# Designing a minibinder against an SRPBCC family protein

The target, an SRPBCC family protein from Actinomycetota: MAVQRIDVRVRSTAAPAAVYALVRSGPSWPVWSPISSFELESEGEQGQESLGAIRVFRTKQPIGSVVSRERVVELVPDRRLGYTLLSGLPIRDYRATIDLAPTAAGTEIHWYSSFRPRFPGTGWLYRLVLGAFIRRCALGLAEHANQR

The starting binder, 67 residues long: DDFEDVDMDLAAAALNKAVEYYEKNPKKIAFLEATFDPDKKELTFEFKDKKGKVVHTMRFDLSADDQ

Predicted complex (target, then binder):
């Protein structure tokens, strides 16, 4: 089944370190994103939300909620957080990256991902829905960081 | 392009409903396919058995109220 790709870019006036601190802090995500709650299921190799950590995010919807379990798989201080999806959506091979590039005015947030749909013919719909969700996350992150 | 004026929260809810139906009927359903009519802003799910026969259909109006 065809690979689906999401690619979102937004800008913040905050420095990369400030934006990075927010994306590294799972408890902050409900403050700046549509996510309702956070739980750390498993600590990473160096404790807390370091590499290998399993982060659980709950997002309320009109009917029920989505519970996503994500593993932190890449960290470059102040520049990148990469993660995979372990469960929560009927998709496969989901990998996402949040890149933070310094700009003259602050930071460019580049949030991109790829995945395969579980069901034939549904990939475009998951791309549309998840793309909208990620864009709301990226905009919320940028706006929240701007206030720092 | 054709998704301008589509309510993405409705799309997400529709998708969750379709997956819920699939998960409650795992012996009947082998495939779930989605199509979208941009003129009607209507999302259709077709639930198919192992032979590709449609055994159930769901339709959702995804029109945004502001347009």
């Amino acid at each position: 089944m065809a690979v689906q790709r999401i690619d979102v870019r937004v800008r913040s006036t905050a420095a990369p370190a400030a934006v990075y601190a927010l994306v590294r802090s799972g408890p902050s995500w409900p403050v700046w994103s549509p996510i309702s709650s956070f739980e750390l299921e498993s600590e990473g190799e160096q404790g807390q939300e370091s590499l290998g950590a399993i982060r659980v995010f709950r997002t309320k919807q009109p009917i029920g909620s989505v519970v996503s379990r994500e593993r932190v798989v890449e960290l470059v201080p102040d520049r990148r957080l990469g993660y995979t999806l372990l469960s929560g959506l009927p998709i496969r091979d989901y990998r996402a990256t949040i890149d933070l590039a310094p700009t003259a005015a602050g930071t460019e947030i580049h949030w991109y991902s790829s995945f395969r749909p579980r069901f034939p013919g549904t990939g475009w719909l998951y791309r549309l829905v998840l793309g909208a969700f990620i864009r709301r996350c990226a905009l919320g992150l940028a706006e929240h960081a701007n206030q720092r | 392009d054709d998704f301008e004026d589509v309510d993405m929260d409705l799309a997400a809810a529709a998708l969750n409903k379709a997956v819920e139906y699939y998960e409650k009927n795992p012996k009947k359903i082998a495939f779930l396919e989605a199509t979208f009519d941009p003129d009607k802003k209507e999302l259709t799910f077709e639930f198919k058995d192992k032979k590709g026969k449609v055994v159930h259909t769901m339709r959702f109006d995804l029109s945004a109220d502001d347009q």

The site on the target combines a largely hydrophobic helical stretch (T122 to R136), the loop leading into it (R118 to G121), and nearby patches around I63 and P90. The binder faces it with its N-terminal loop, first helix and two strands.

All structures and binding effects here are computed, and none is an experimental measurement. Each trial changes binder residues and is compared with the parent sequence, the best design up to that point.

## Trial 1

What happens with L15->V/F36->I? Helix residue L15 rests against target L125 and Y126, and F36, in the first strand, against target W124.

Prediction: The variant is predicted to bind worse and is set aside. No reliable bound structure emerges. Both replacements are smaller and branch near the backbone, so they may fall short of their hydrophobic partners.

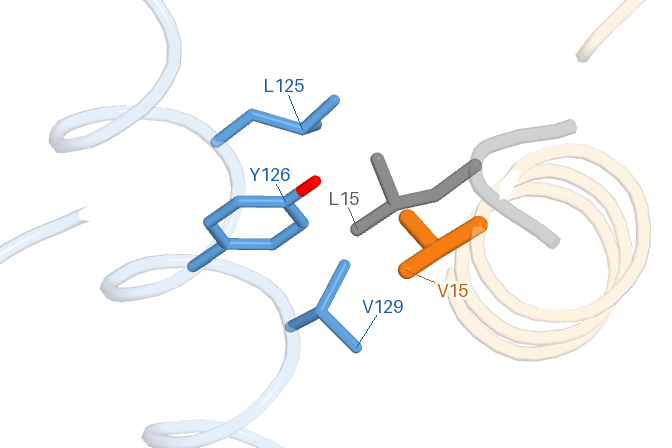
L15->V beside target L125, Y126 and V129, with the old side chain gray, the new one orange and target residues blue. The close-ups each come from a single predicted structure, whose polar contacts are dashed; some don't hold up in repeat predictions, and the text doesn't count them.

## Trial 2

What does E20->K/K48->F do? Neither E20 in the helix nor K48 in the second strand makes lasting contact with the target.

Prediction: The pair is expected to help and enters the parent sequence. Neither new residue touches the target consistently, so contacts do not explain the gain.

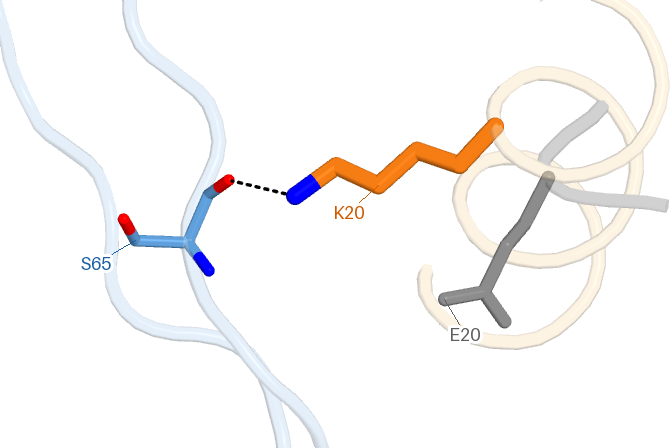
E20->K near target S65.

## Trial 3

How does D9->E/L32->V fare? Helix residue D9 forms a salt bridge with target R136, while L32, in the first strand, lies against target F119 and T122.

Prediction: The modelled interaction gets much weaker, and the parent stays. E9 keeps the salt bridge, but V32 only grazes target P120 and T122. Losing F119 is a plausible cause, though the longer acid may also matter.

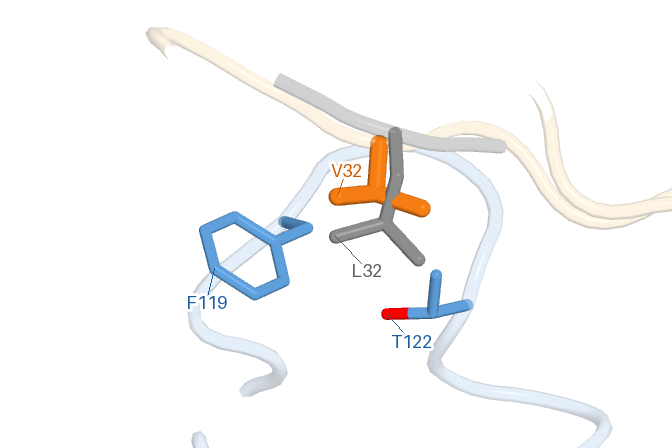
L32->V with target F119 and T122.

## Trial 4

What follows from A12->E/F31->Y? Helix residue A12 brushes target Q61 and V129, and strand residue F31 brushes target P120.

Prediction: This is expected to hurt greatly and is dropped. The model finds no convincing placement. A larger, charged side chain may fit poorly beside target V129, but the tyrosine could share the blame.

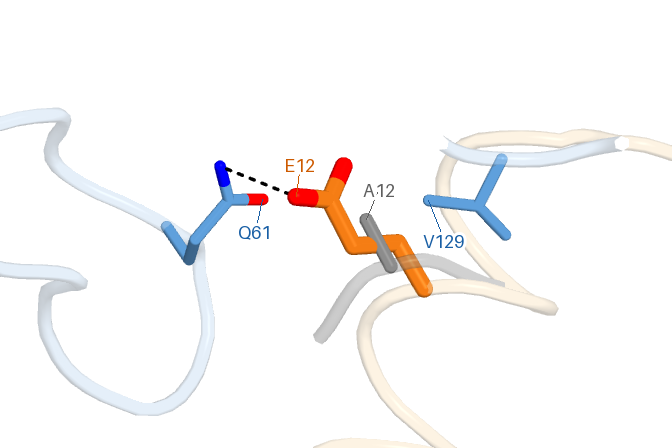
A12->E with target Q61 and V129.

## Trial 5

What is the effect of V19->L/L32->N? V19, in the helix, touches target P90, and L32 touches target F119 and T122.

Prediction: The pair is predicted to be harmless, with no gain, so the parent stands. L19 reaches both target P90 and F119. N32 keeps F119 and hydrogen-bonds to the target P120 backbone, which may offset its smaller hydrophobic surface.

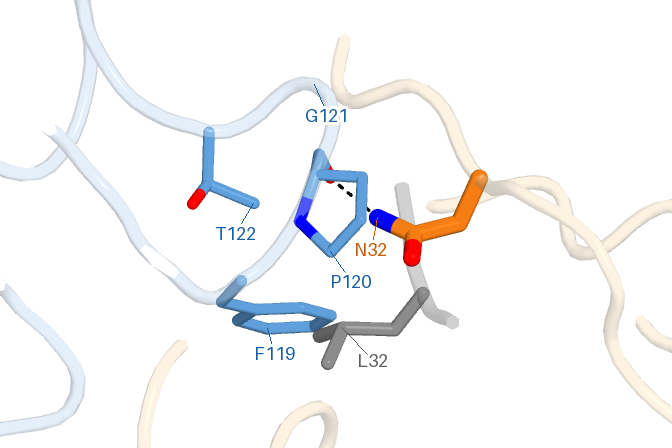
L32->N with target F119, P120, G121 and T122.

## Trial 6

What about L32->N/F36->L? L32 meets target F119 and T122, while F36 meets target W124.

Prediction: The variant is predicted to bind far worse, has no dependable bound structure, and is dropped. Since N32 is tolerated alongside L19 in trial 5, suspicion falls on losing the F36 ring, although L19 may compensate there.

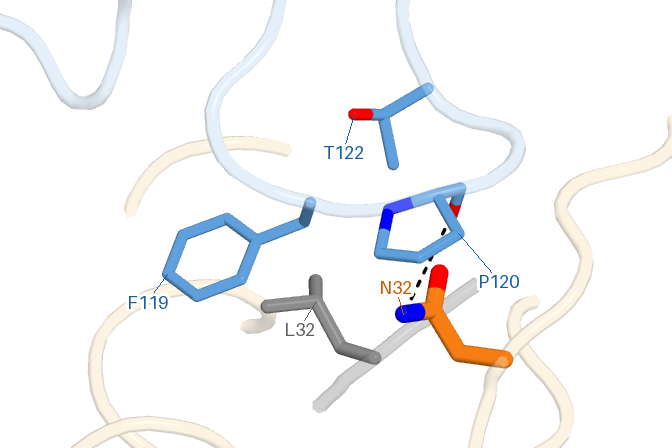
L32->N with target F119, P120 and T122.

## Trial 7

What comes of M8->A/N16->L, both in the helix? M8 contacts target A132, and N16 lightly touches target Q61, I63 and V66.

Prediction: The modelled interaction gets much stronger, and both changes join the parent sequence. A8 sits against target L128, and L16 against target Q61 and I63. Binder E33 now meets target P120, and binder A34 trades its hydrogen bond to target W124 for a backbone-to-backbone one with P120. Less bulk at position 8 may let the binder settle differently, though neither change is tested alone.

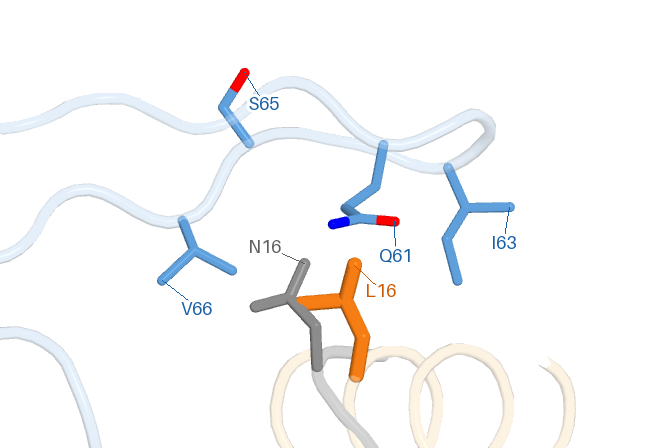
N16->L with target Q61, I63, S65 and V66.

## Trial 8

How does the binder respond to Y22->M/F36->Y? Helix residue Y22 hydrogen-bonds to target R118 and leans on target F119; F36 leans on target W124.

Prediction: The pair is predicted to impair binding severely and is not kept. M22 retains F119 but cannot make the R118 bond, and Y36 still touches W124. Binder A34's backbone bond moves from target P120 to G121. Removing one hydroxyl or adding the other could be responsible.

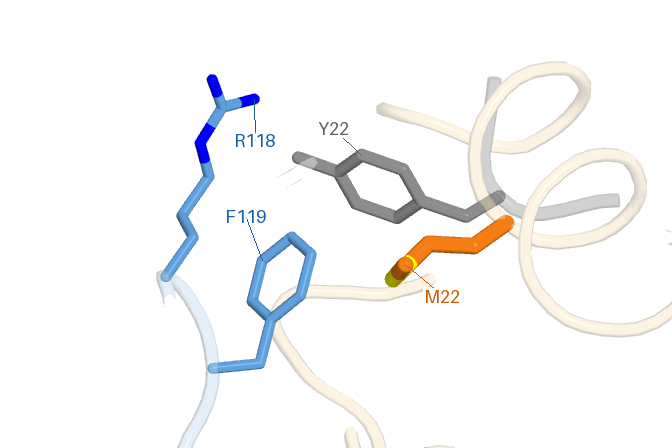
Y22->M with target R118 and F119.

## Trial 9

What does A8->Y/F45->L bring? A8 lies against target L128, and F45, in the second strand, against target L125.

Prediction: It is predicted to be very harmful, so the parent stays. Y8 contacts target L128 and A132, but L45 hardly reaches L125, and binder A12 loses target V129. The tyrosine may prop the helix away while the leucine leaves a gap.

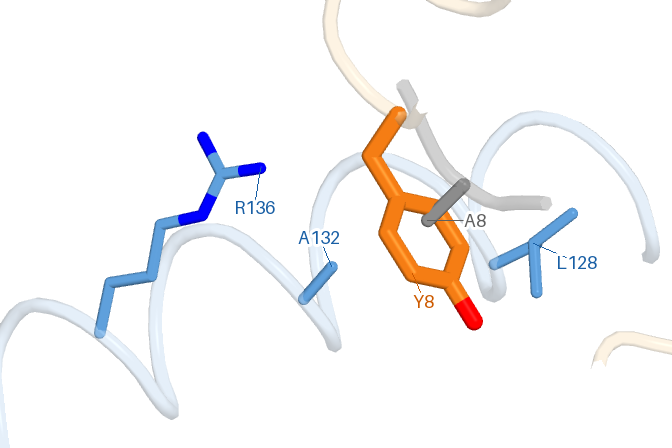
A8->Y with target L128, A132 and R136.

## Trial 10

What happens with K20->E/A34->P? In the current parent, K20 hydrogen-bonds to the target I63 backbone. Strand residue A34 bonds backbone to backbone with target P120 and touches G121.

Prediction: The variant is predicted to bind much worse and is discarded. E20 has no lasting contact, and P34 rests on target T122 and W124. Proline lacks a backbone NH and glutamate cannot donate to a carbonyl, which probably explains why both bonds vanish.

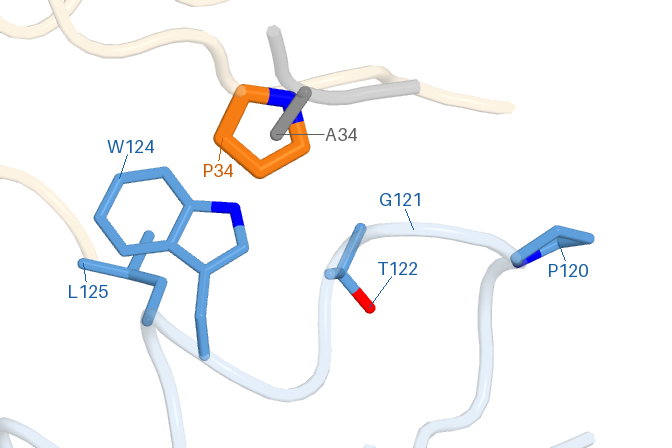
A34->P with target P120, G121, T122, W124 and L125.

## Trial 11

How does L15->M/F36->L turn out? L15 contacts target L125 and Y126, and F36 contacts target W124.

Prediction: The modelled interaction weakens sharply, leaving the parent in place. Both new residues keep those partners, and M15 adds target V129, but binder A34 loses its bond to target P120. As in trial 6, leucine may be a poor substitute for the flat ring at position 36.

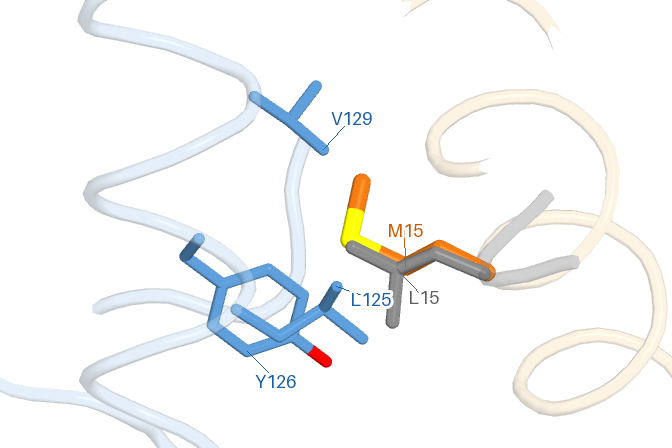
L15->M with target L125, Y126 and V129.

## Trial 12

What is expected of K17->E/F31->M? Helix residue K17 grazes target I63, and F31 now grazes target F119.

Prediction: The pair is expected to hurt badly and is dropped. E17 still grazes I63, M31 has no consistent partner, and binder L16 loses I63. These modest differences do not readily explain so large a decline.

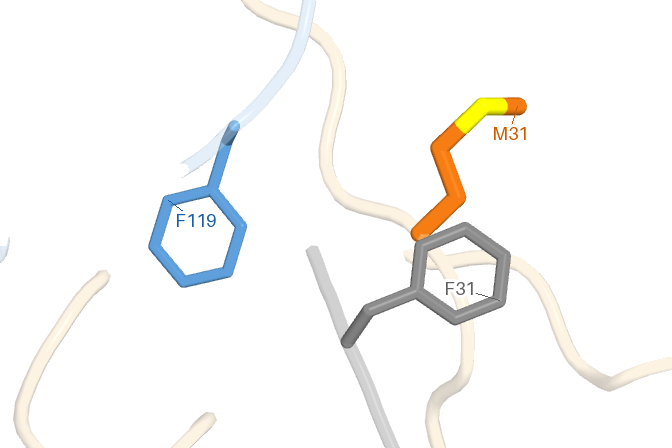
F31->M near target F119.

## Trial 13

What about L32->I/F45->L in the two strands? L32 rests on target F119, and F45 on target L125.

Prediction: Binding is predicted to be far worse, with no trustworthy bound structure, and the parent stands. L45 also appears in trial 9, while isoleucine branches near the backbone like the valine of trial 3, so either could be at fault.

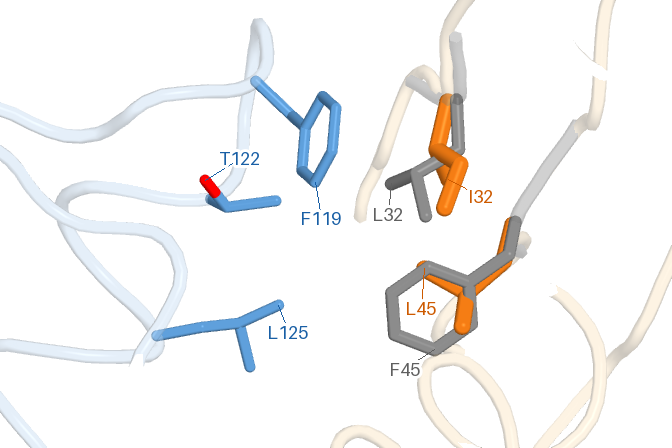
L32->I/F45->L laid onto the parent's pose, with target F119, T122 and L125.

## Trial 14

What does F3->Y/V19->Q do? F3, in the N-terminal loop, touches target W124, and V19 touches target P90.

Prediction: The pair is predicted to improve binding and enters the parent sequence. Y3 keeps W124. Q19 keeps P90 and adds a hydrogen bond to the target G88 backbone, while binder K20 bonds to the target S65 backbone. Glutamine's reach and polar tip may suit this loop, though Y3 could contribute too.

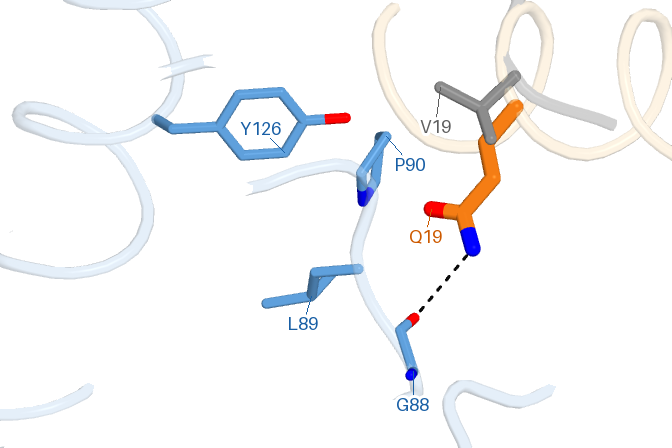
V19->Q with target G88, L89, P90 and Y126.

## Trial 15

What follows from E33->W/F36->V in the first strand? E33 lies against target P120, and F36 against target W124.

Prediction: This is predicted to be highly harmful and is not kept. W33 covers target P120 and G121, and V36 still meets W124, but binder A34's bond to P120 disappears. The bulky tryptophan or the missing phenyl ring may shift the strand.

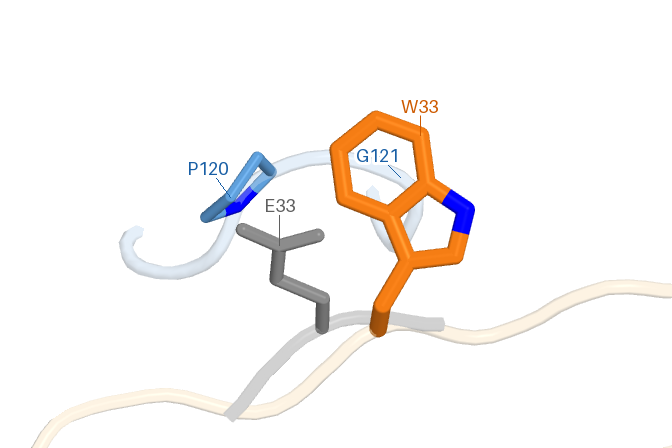
E33->W with target P120 and G121.

## Trial 16

How does A13->S/L32->Y fare? Helix residue A13 just brushes target I63, and L32 contacts target F119.

Prediction: The modelled interaction stays about the same, as does the parent. S13 and Y32 keep the same contacts, suggesting that position 32 has room for a ring.

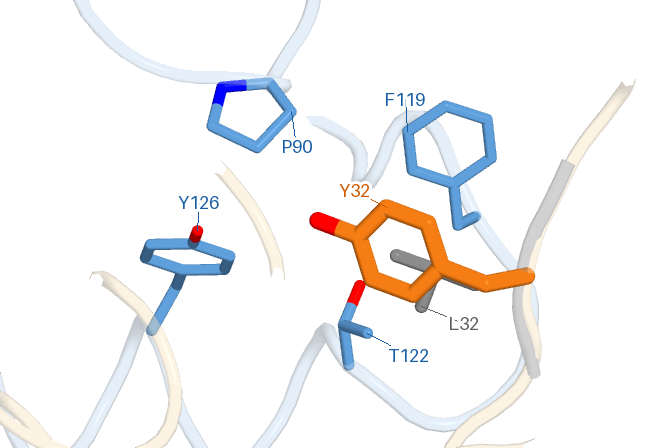
L32->Y with target P90, F119, T122 and Y126.

## Trial 17

What is the effect of K17->A/E33->T? K17 now rests on target I63, and E33 on target P120.

Prediction: The pair is predicted to be harmless but no better, and is not adopted. A17 only grazes I63, while T33 keeps P120. Neither original charge seems essential, at least when both are removed together.

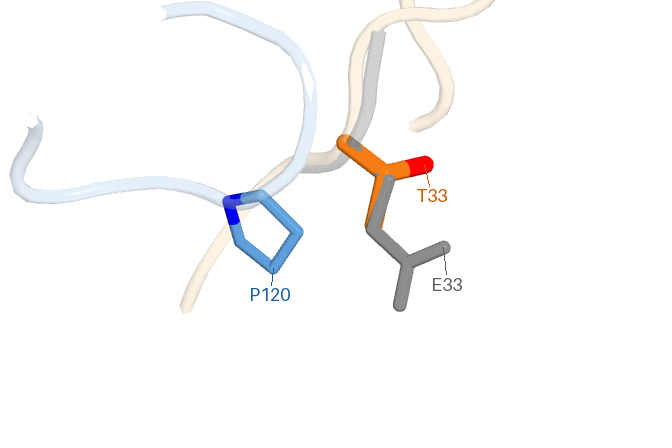
E33->T with target P120.

## Trial 18

What comes of A8->W/K17->W in the helix? A8 touches target L128, and K17 touches target I63.

Prediction: The variant is expected to bind far worse and is dropped. W8 spreads over target L128, V129 and A132, and W17 keeps I63, but binder V6 and A12 lose hydrophobic contacts. As in trial 9, a large ring at position 8 may displace its neighbors.

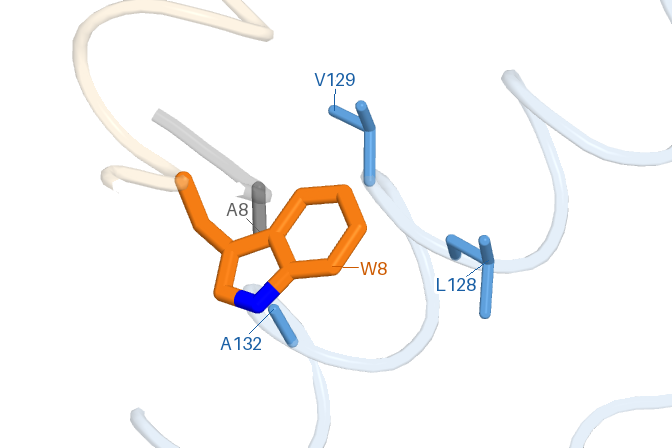
A8->W with target L128, V129 and A132.

## Trial 19

What happens with Y3->K/L16->N? Y3 lies against target W124, and L16 against target Q61, I63 and V66.

Prediction: Modelled binding is essentially unchanged, and the parent stays. K3 still meets W124, and N16 replaces packing with a hydrogen bond to the target I63 backbone. Tolerating the return of asparagine hints that M8->A matters more in trial 7, although the surrounding sequence differs.

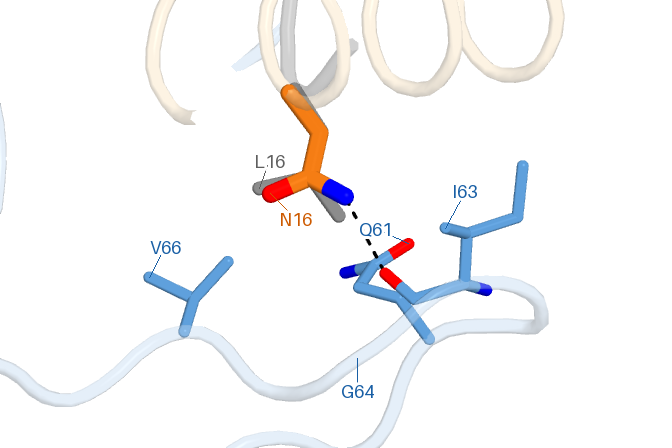
L16->N with target Q61, I63, G64 and V66.

## The final design

The best design overall comes from trial 14: DDYEDVDADLAAAALLKAQKYYEKNPKKIAFLEATFDPDKKELTFEFFDKKGKVVHTMRFDLSADDQ

It carries F3->Y/M8->A/N16->L/V19->Q/E20->K/K48->F and is predicted to bind far better than the starting binder, with a confidently modelled interface.

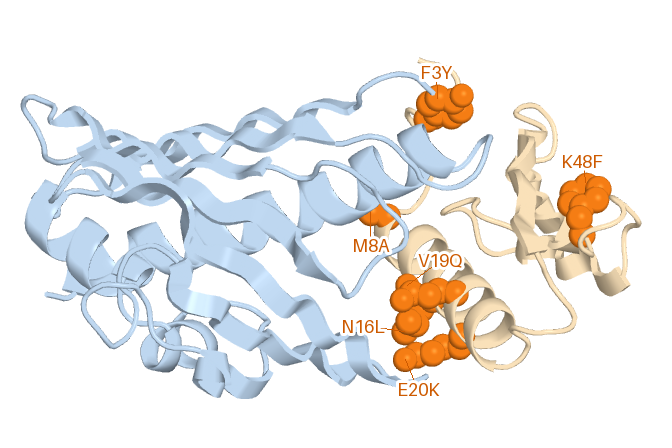
The whole final complex, with the target pale blue, the binder pale orange and side chains that differ from the start as orange spheres.

## What does this target want from a binder?

The predictions favor a close hydrophobic fit along the target helix: binder F36 against W124, F45 against L125, and L15 against L125, Y126 and V129. Small side chains seem best at binder positions 8 and 12, which face target L128 and V129.

Around this core, the favored design has polar anchors. Binder D9 pairs with target R136 and Y22 with target R118, while binder Q19, K20 and the A34 backbone bond to the target backbone at G88, S65 and P120. Binder positions 3, 13, 16 and 32 appear more forgiving, with position 32 accepting leucine, asparagine or tyrosine against target F119.

The predictions argue against replacing F36, shrinking F45, or placing large rings at position 8, glutamate at 12, valine or isoleucine at 32, or proline at 34. Because every trial pairs two changes, these preferences remain inferences, with the best support at positions 8, 36 and 45, where the pattern repeats.